Engineer: The target is the ribosome assembly RNA-binding protein YhbY, from the FCB group: MKLIAKQRQFLKGLGHSLKPVIQVGKDGLSESVLSSISKALDDHELIKINVLETADLDRKIAPQLLASAVNAEVVQTLGRKILLFRRNKKKPKIQLPDTPELKDTREK

The starting binder is this nanobody: QVQLQESGGGLVQAGGSLRLSCAASGNISSLIFMGWYRQAPGKEREFVAGIVRDVILYADSVKGRFTISRDNAKNTVYLQMNSLKPEDTAVYYCAASLLTGLRPYWGQGTQVTVSS

Where does it sit?

Analyst: Against a helix and its neighboring loops. Numbering runs sequentially along each chain, with no antibody scheme. On the helix, the target's Ile61 meets binder Phe33, Phe47 and Leu57. Target Gln64, Leu65, Ser68 and Ala69 are covered by Ile32 from CDR1, Val52, Arg53 and Val55 from CDR2, and Leu99 from CDR3. In the loops, target Asp58 hydrogen-bonds to binder Tyr37, target Asp56 forms a salt bridge with binder Arg103, and target Gly28 lies against binder Leu102. However plausible they seem, these structures and all the effects on binding are predictions, not measurements.

Engineer: Take that design as the baseline, to be replaced whenever another beats it. What does V55M do in CDR2?

Analyst: It is expected to reduce affinity. Valine rests against target Gln64, whereas the methionine design has no reliably predicted binding position. A longer, more flexible side chain may fit poorly there.

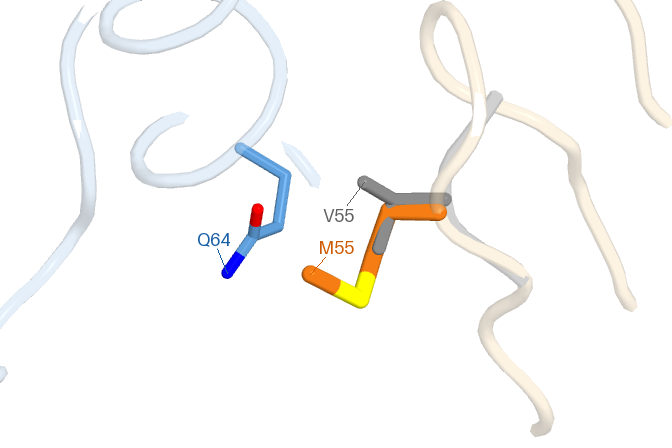
V55M beside target Gln64, with the old side chain gray, the new one orange and target residues blue. In every panel, a dashed line is a polar contact in that particular model; the text goes by what most predictions agree on, which may be fewer bonds.

Engineer: And V52E/R103K, in CDR2 and CDR3?

Analyst: That design is far inferior by the score. In the baseline, Val52 nestles against target Gln64 and Leu65, and Arg103 pairs with target Asp56. The variant cannot be placed with confidence. Lysine keeps the positive charge, so burying glutamate beside a leucine seems the likelier problem, but neither substitution is isolated.

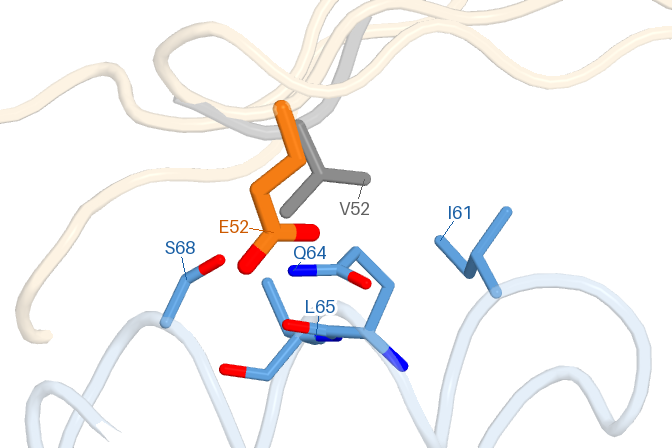
V52E laid onto the earlier design's pose, with target Ile61, Gln64, Leu65 and Ser68.

Engineer: What about V52Y/L57N, both in CDR2?

Analyst: The pair is expected to reduce affinity sharply. Again the placement is uncertain. Tyrosine may be too large for valine's space against the helix, and polar asparagine may be a poor replacement for the leucine covering target Ile61.

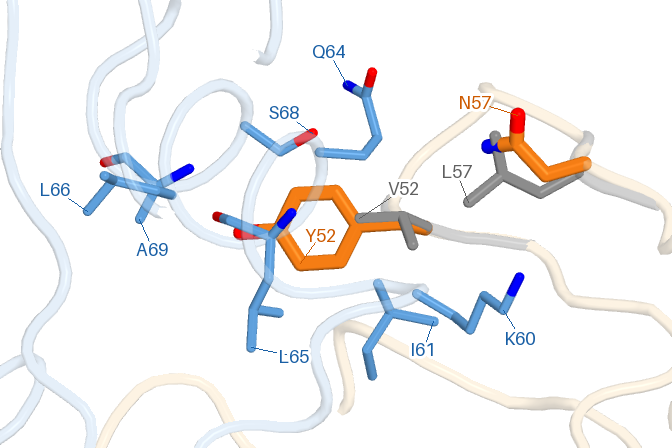
V52Y/L57N laid onto the earlier design's pose, with target residues including Ile61, Gln64 and Leu65.

Engineer: How does I32L/V55S fare?

Analyst: By the score, it is inferior. Binder Ile32 touches target Leu65, Ser68 and Ala69, while leucine, which branches farther from the backbone, keeps only Leu65. Ser55 stays against target Gln64 and adds a hydrogen bond to it, which apparently does not make up for the lost packing.

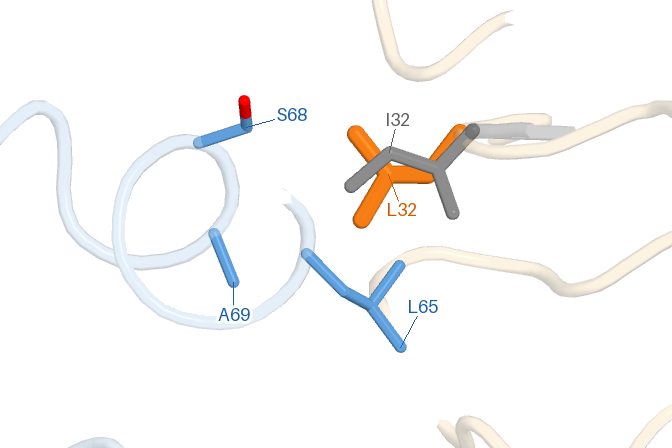
I32L with target Leu65, Ser68 and Ala69.

Engineer: What happens with L102P in CDR3?

Analyst: Predicted affinity is about unchanged, so the baseline stays. Leucine lies against target Gly28, and proline only grazes target Asp56. That suggests the leucine contact contributes little.

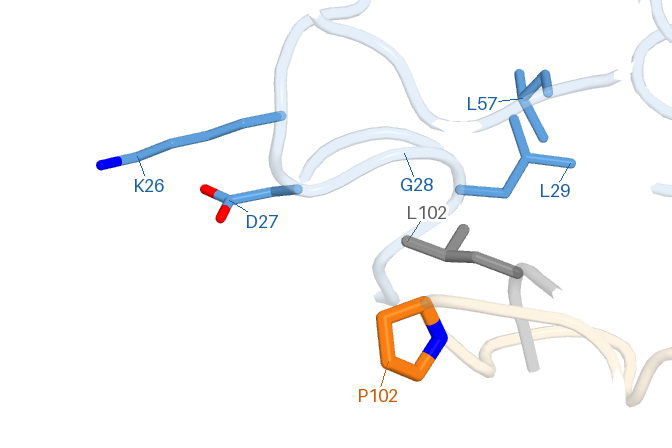
L102P with target Lys26, Asp27, Gly28, Leu29 and Leu57.

Engineer: And R53S/L102Y?

Analyst: It is level by the score and is not kept. Arg53 leans on target Ser68 and hydrogen-bonds to its backbone, whereas serine hardly reaches it. Tyr102 exchanges target Gly28 for the hydrophobic target residues Leu29 and Leu57. A loss and a gain may be cancelling.

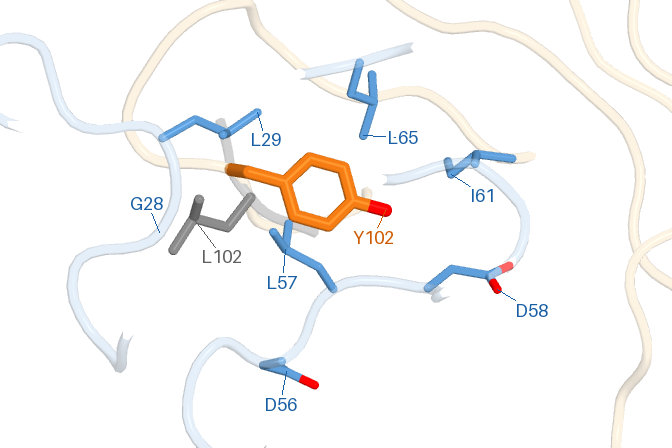
L102Y with target residues including Gly28, Leu29 and Leu57.

Engineer: What does R53Y do?

Analyst: This substitution is expected to reduce affinity. Tyrosine still touches target Ser68, but the hydrogen bond to its backbone disappears, and binder Ile32 loses contact with that serine too. Arginine's flexible reach and hydrogen-bond donors probably suit this end of the helix better than a rigid ring.

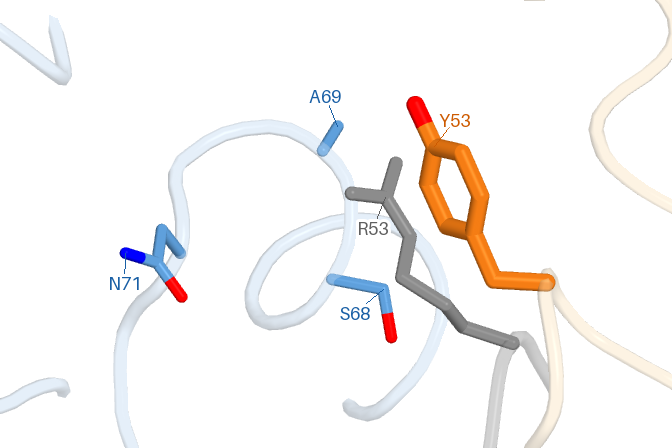
R53Y with target Ser68, Ala69 and Asn71.

Engineer: How about V52H/L99F?

Analyst: The result is far inferior by the score. Val52 and Leu99 both sit against the target helix, the latter at Ala69, and with two rings in their place no dependable arrangement emerges. Crowding is a possible cause.

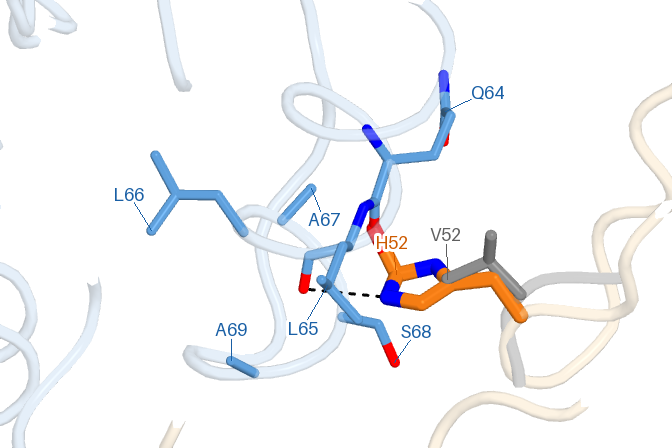
V52H with the target stretch from Gln64 to Ala69.

Engineer: And L99F alone?

Analyst: It is inferior by the score, though less severely. Phenylalanine keeps target Ala69 and adds target Leu34, and binder Leu102 gains target Leu57, but binder Ile32 loses target Ser68. The ring may shift the fit along the helix despite the added contacts. The comparison also implies that His52 accounts for the pair's extra damage.

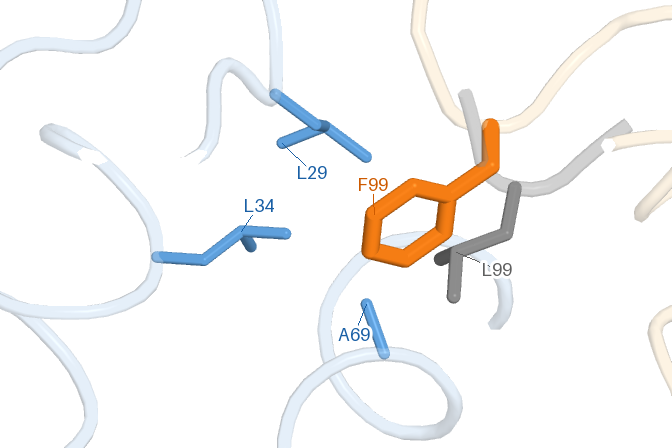
L99F with target Leu29, Leu34 and Ala69.

Engineer: What comes of L31I/L102P?

Analyst: No appreciable change in affinity is expected, and the starting design remains the baseline. Neither side chain at CDR1 position 31 holds a consistent target contact, and Pro102 again just brushes target Asp56.

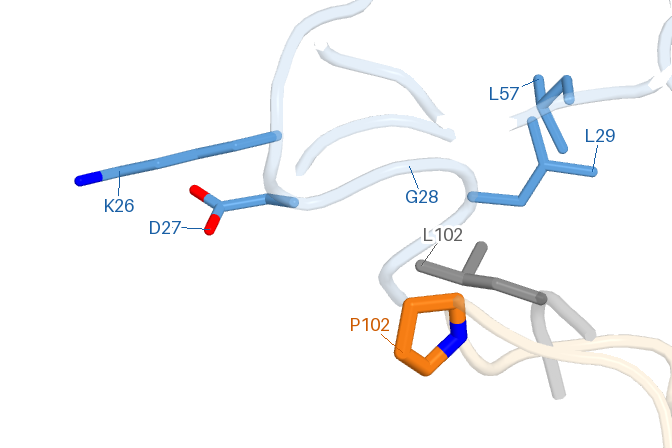
L102P with target Lys26 through Leu29 and target Leu57.

Engineer: What about S97K in CDR3?

Analyst: It is expected to enhance affinity and becomes the baseline. Serine has no stable contact, while lysine reaches target Leu65. With a hydrophobic partner, the benefit probably comes from lysine's long hydrocarbon stem rather than its charge.

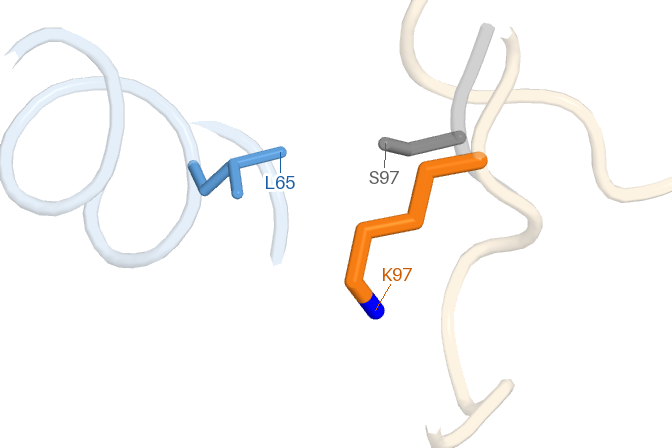
S97K with target Leu65.

Engineer: From there, what does K97Y do?

Analyst: The two tie by the score, so Lys97 stays. Tyrosine spreads over the target's Leu57 and Ile61 as well as Leu65. The contacts do not explain why the broader coverage brings no gain.

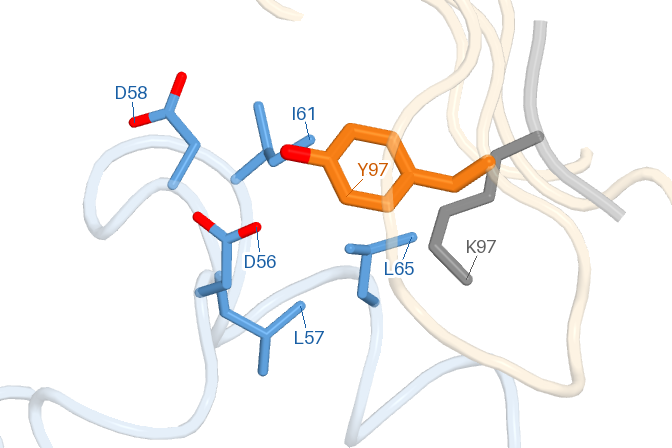
K97Y with target residues including Leu57, Ile61 and Leu65.

Engineer: And V52S?

Analyst: Serine is expected to reduce affinity. It hydrogen-bonds to target Ser68 through both backbone and side chain, but gives up valine's packing against target Gln64 and Leu65. Binder Ile32 also trades target Ala69 for Leu65. Polar groups already have good partners in water, so the new bonds may be worth less than a snug nonpolar contact.

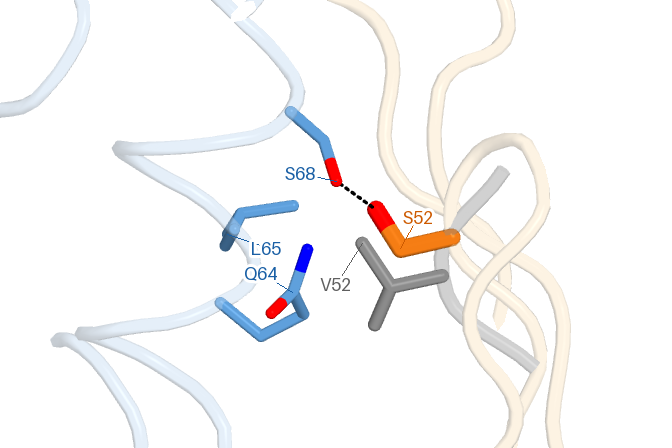
V52S with target Gln64, Leu65 and Ser68.

Engineer: How does R53F/K97Y compare?

Analyst: It comes out inferior by the score. In this baseline, Arg53 hydrogen-bonds to target Asn71 as well as the Ser68 backbone. Phenylalanine stays against that serine but can make neither bond. Position 97 meanwhile switches from target Leu65 to Ile61. Since K97Y alone is neutral, the loss points to R53F, echoing R53Y.

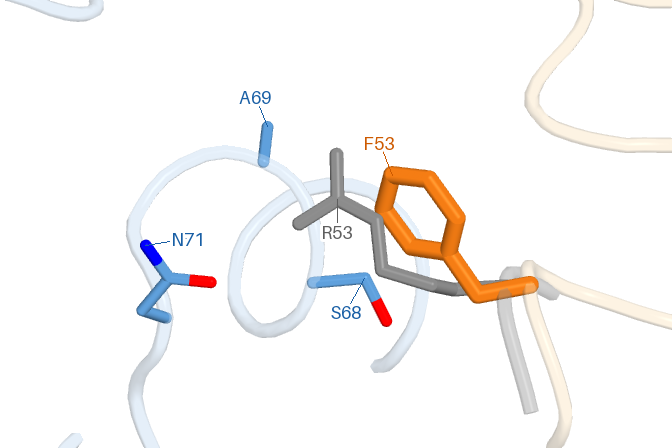
R53F with target Ser68, Ala69 and Asn71.

Engineer: What about L57P/L102I?

Analyst: That is expected to reduce affinity greatly. Binder Leu57 covers target Ile61, while Leu102 by now only skims target Asp27. The variant has no trustworthy placement. Proline may both remove the packing and distort the CDR2 backbone, though its effect is not separated from the isoleucine's.

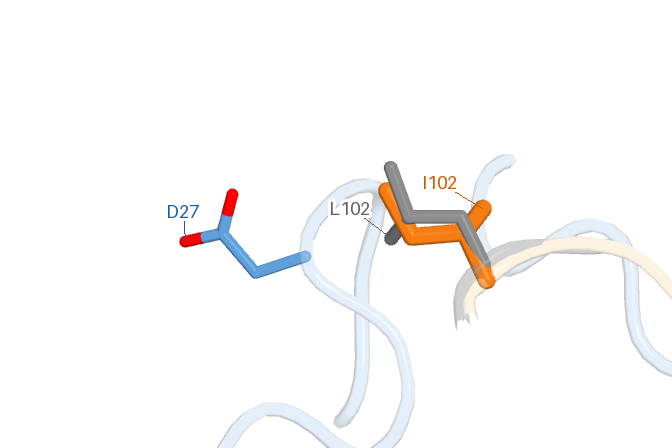
L102I laid onto the earlier design's pose, with target Asp27.

Engineer: And L99M?

Analyst: It is about equal by the score and is not carried forward. Leu99 in this baseline rests on target Leu34 and Ala69. Methionine makes only glancing contact with those and target Leu29, so a flexible nonpolar chain seems tolerated.

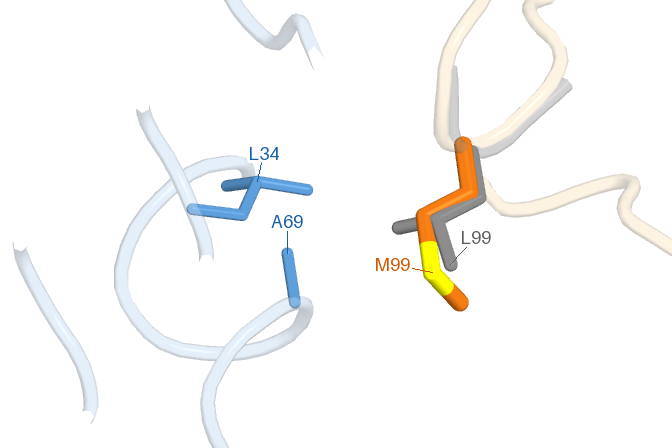
L99M with target Leu34 and Ala69.

Engineer: What does T100Y/L102T do in CDR3?

Analyst: This design is superior by the score and becomes the baseline. Thr100 scarcely reaches target Leu29 and Glu31, whereas tyrosine lies against Glu31 and Leu34 on a second target helix. Thr102 settles against target Asp27, where a small polar residue plausibly fits better than leucine. Binder Arg53 loses its bond to target Asn71, and binder Leu99 its contact with target Leu34. Either substitution, or both, could supply the gain.

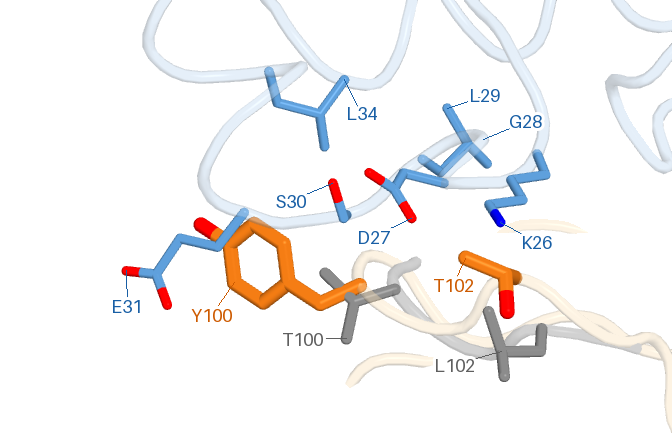
T100Y/L102T with target residues including Asp27, Leu29, Glu31 and Leu34.

Engineer: How about I32L/V52L?

Analyst: It is expected to reduce affinity by a large margin, which the contacts do not explain. Leu32 keeps target Ser68 and Ala69 and adds Leu65, Leu52 keeps target Gln64 and Leu65, and Arg53 regains its bond to target Asn71. Both substitutions remove a beta-branched side chain, so shape or backbone preference may matter.

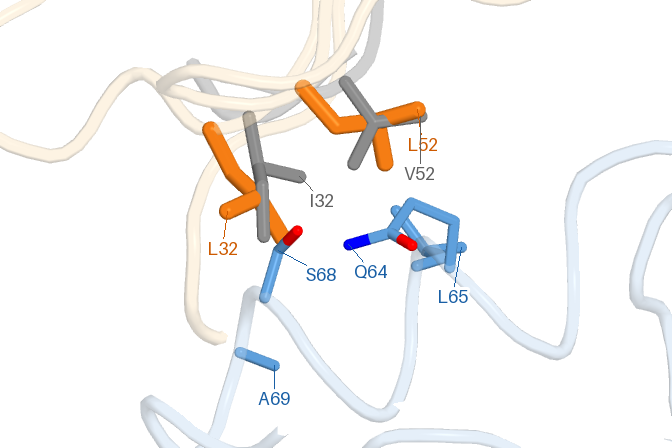
I32L/V52L with target Gln64, Leu65, Ser68 and Ala69.

Engineer: And K97Y/P104T?

Analyst: Together they are expected to enhance affinity, and both are kept. Where Lys97 touches only target Leu65, tyrosine also reaches target Leu29 and Leu57. Pro104 hardly meets target Asp56, but threonine hydrogen-bonds with it, using backbone atoms on each side. Binder Tyr100 and Gly101 also gain backbone-to-backbone hydrogen bonds with target Leu29. Replacing proline frees a backbone NH and may let CDR3 settle closer. K97Y alone is neutral on an earlier baseline, but P104T never appears alone, so the credit goes to the pair.

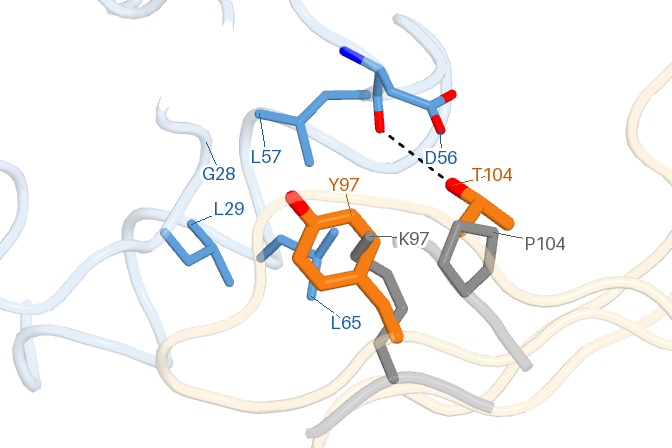
K97Y/P104T with target Gly28, Leu29, Asp56, Leu57 and Leu65.

Engineer: Which design is best overall?

Analyst: That last one, which is far superior to the start by the score and has a confidently predicted interface. It carries S97Y/T100Y/L102T/P104T: QVQLQESGGGLVQAGGSLRLSCAASGNISSLIFMGWYRQAPGKEREFVAGIVRDVILYADSVKGRFTISRDNAKNTVYLQMNSLKPEDTAVYYCAAYLLYGTRTYWGQGTQVTVSS

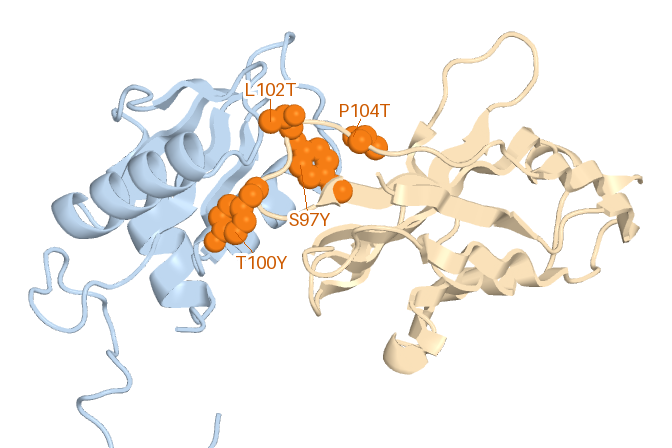
The whole final complex, with the target pale blue, the binder pale orange and the side chains that differ from the start as orange spheres.

Engineer: So what does this target want from a binder?

Analyst: The predictions favor preserving the grip on the helix from target Ile61 to Ala69. On the binder, that means beta-branched Ile32 and Val52, compact Val55, hydrophobic Leu57, an aliphatic chain at 99, and Arg53 to hydrogen-bond with the target's Ser68 backbone. Binder Phe33, Tyr37 and Phe47 also carry the interface, though they are never varied.

The predicted gains lie in CDR3. The favored combination has tyrosine at 97 against the target's leucines, tyrosine at 100 against the second helix, and small polar threonines at 102 and 104 beside target Asp27 and Asp56, along with backbone bonds to target Leu29.

The predictions disfavor aromatic rings at binder positions 53 and 99, methionine at 55, and every design that replaces binder Ile32, Val52 or Leu57, although most of those carry a second substitution. They also caution that added contacts alone need not improve a design.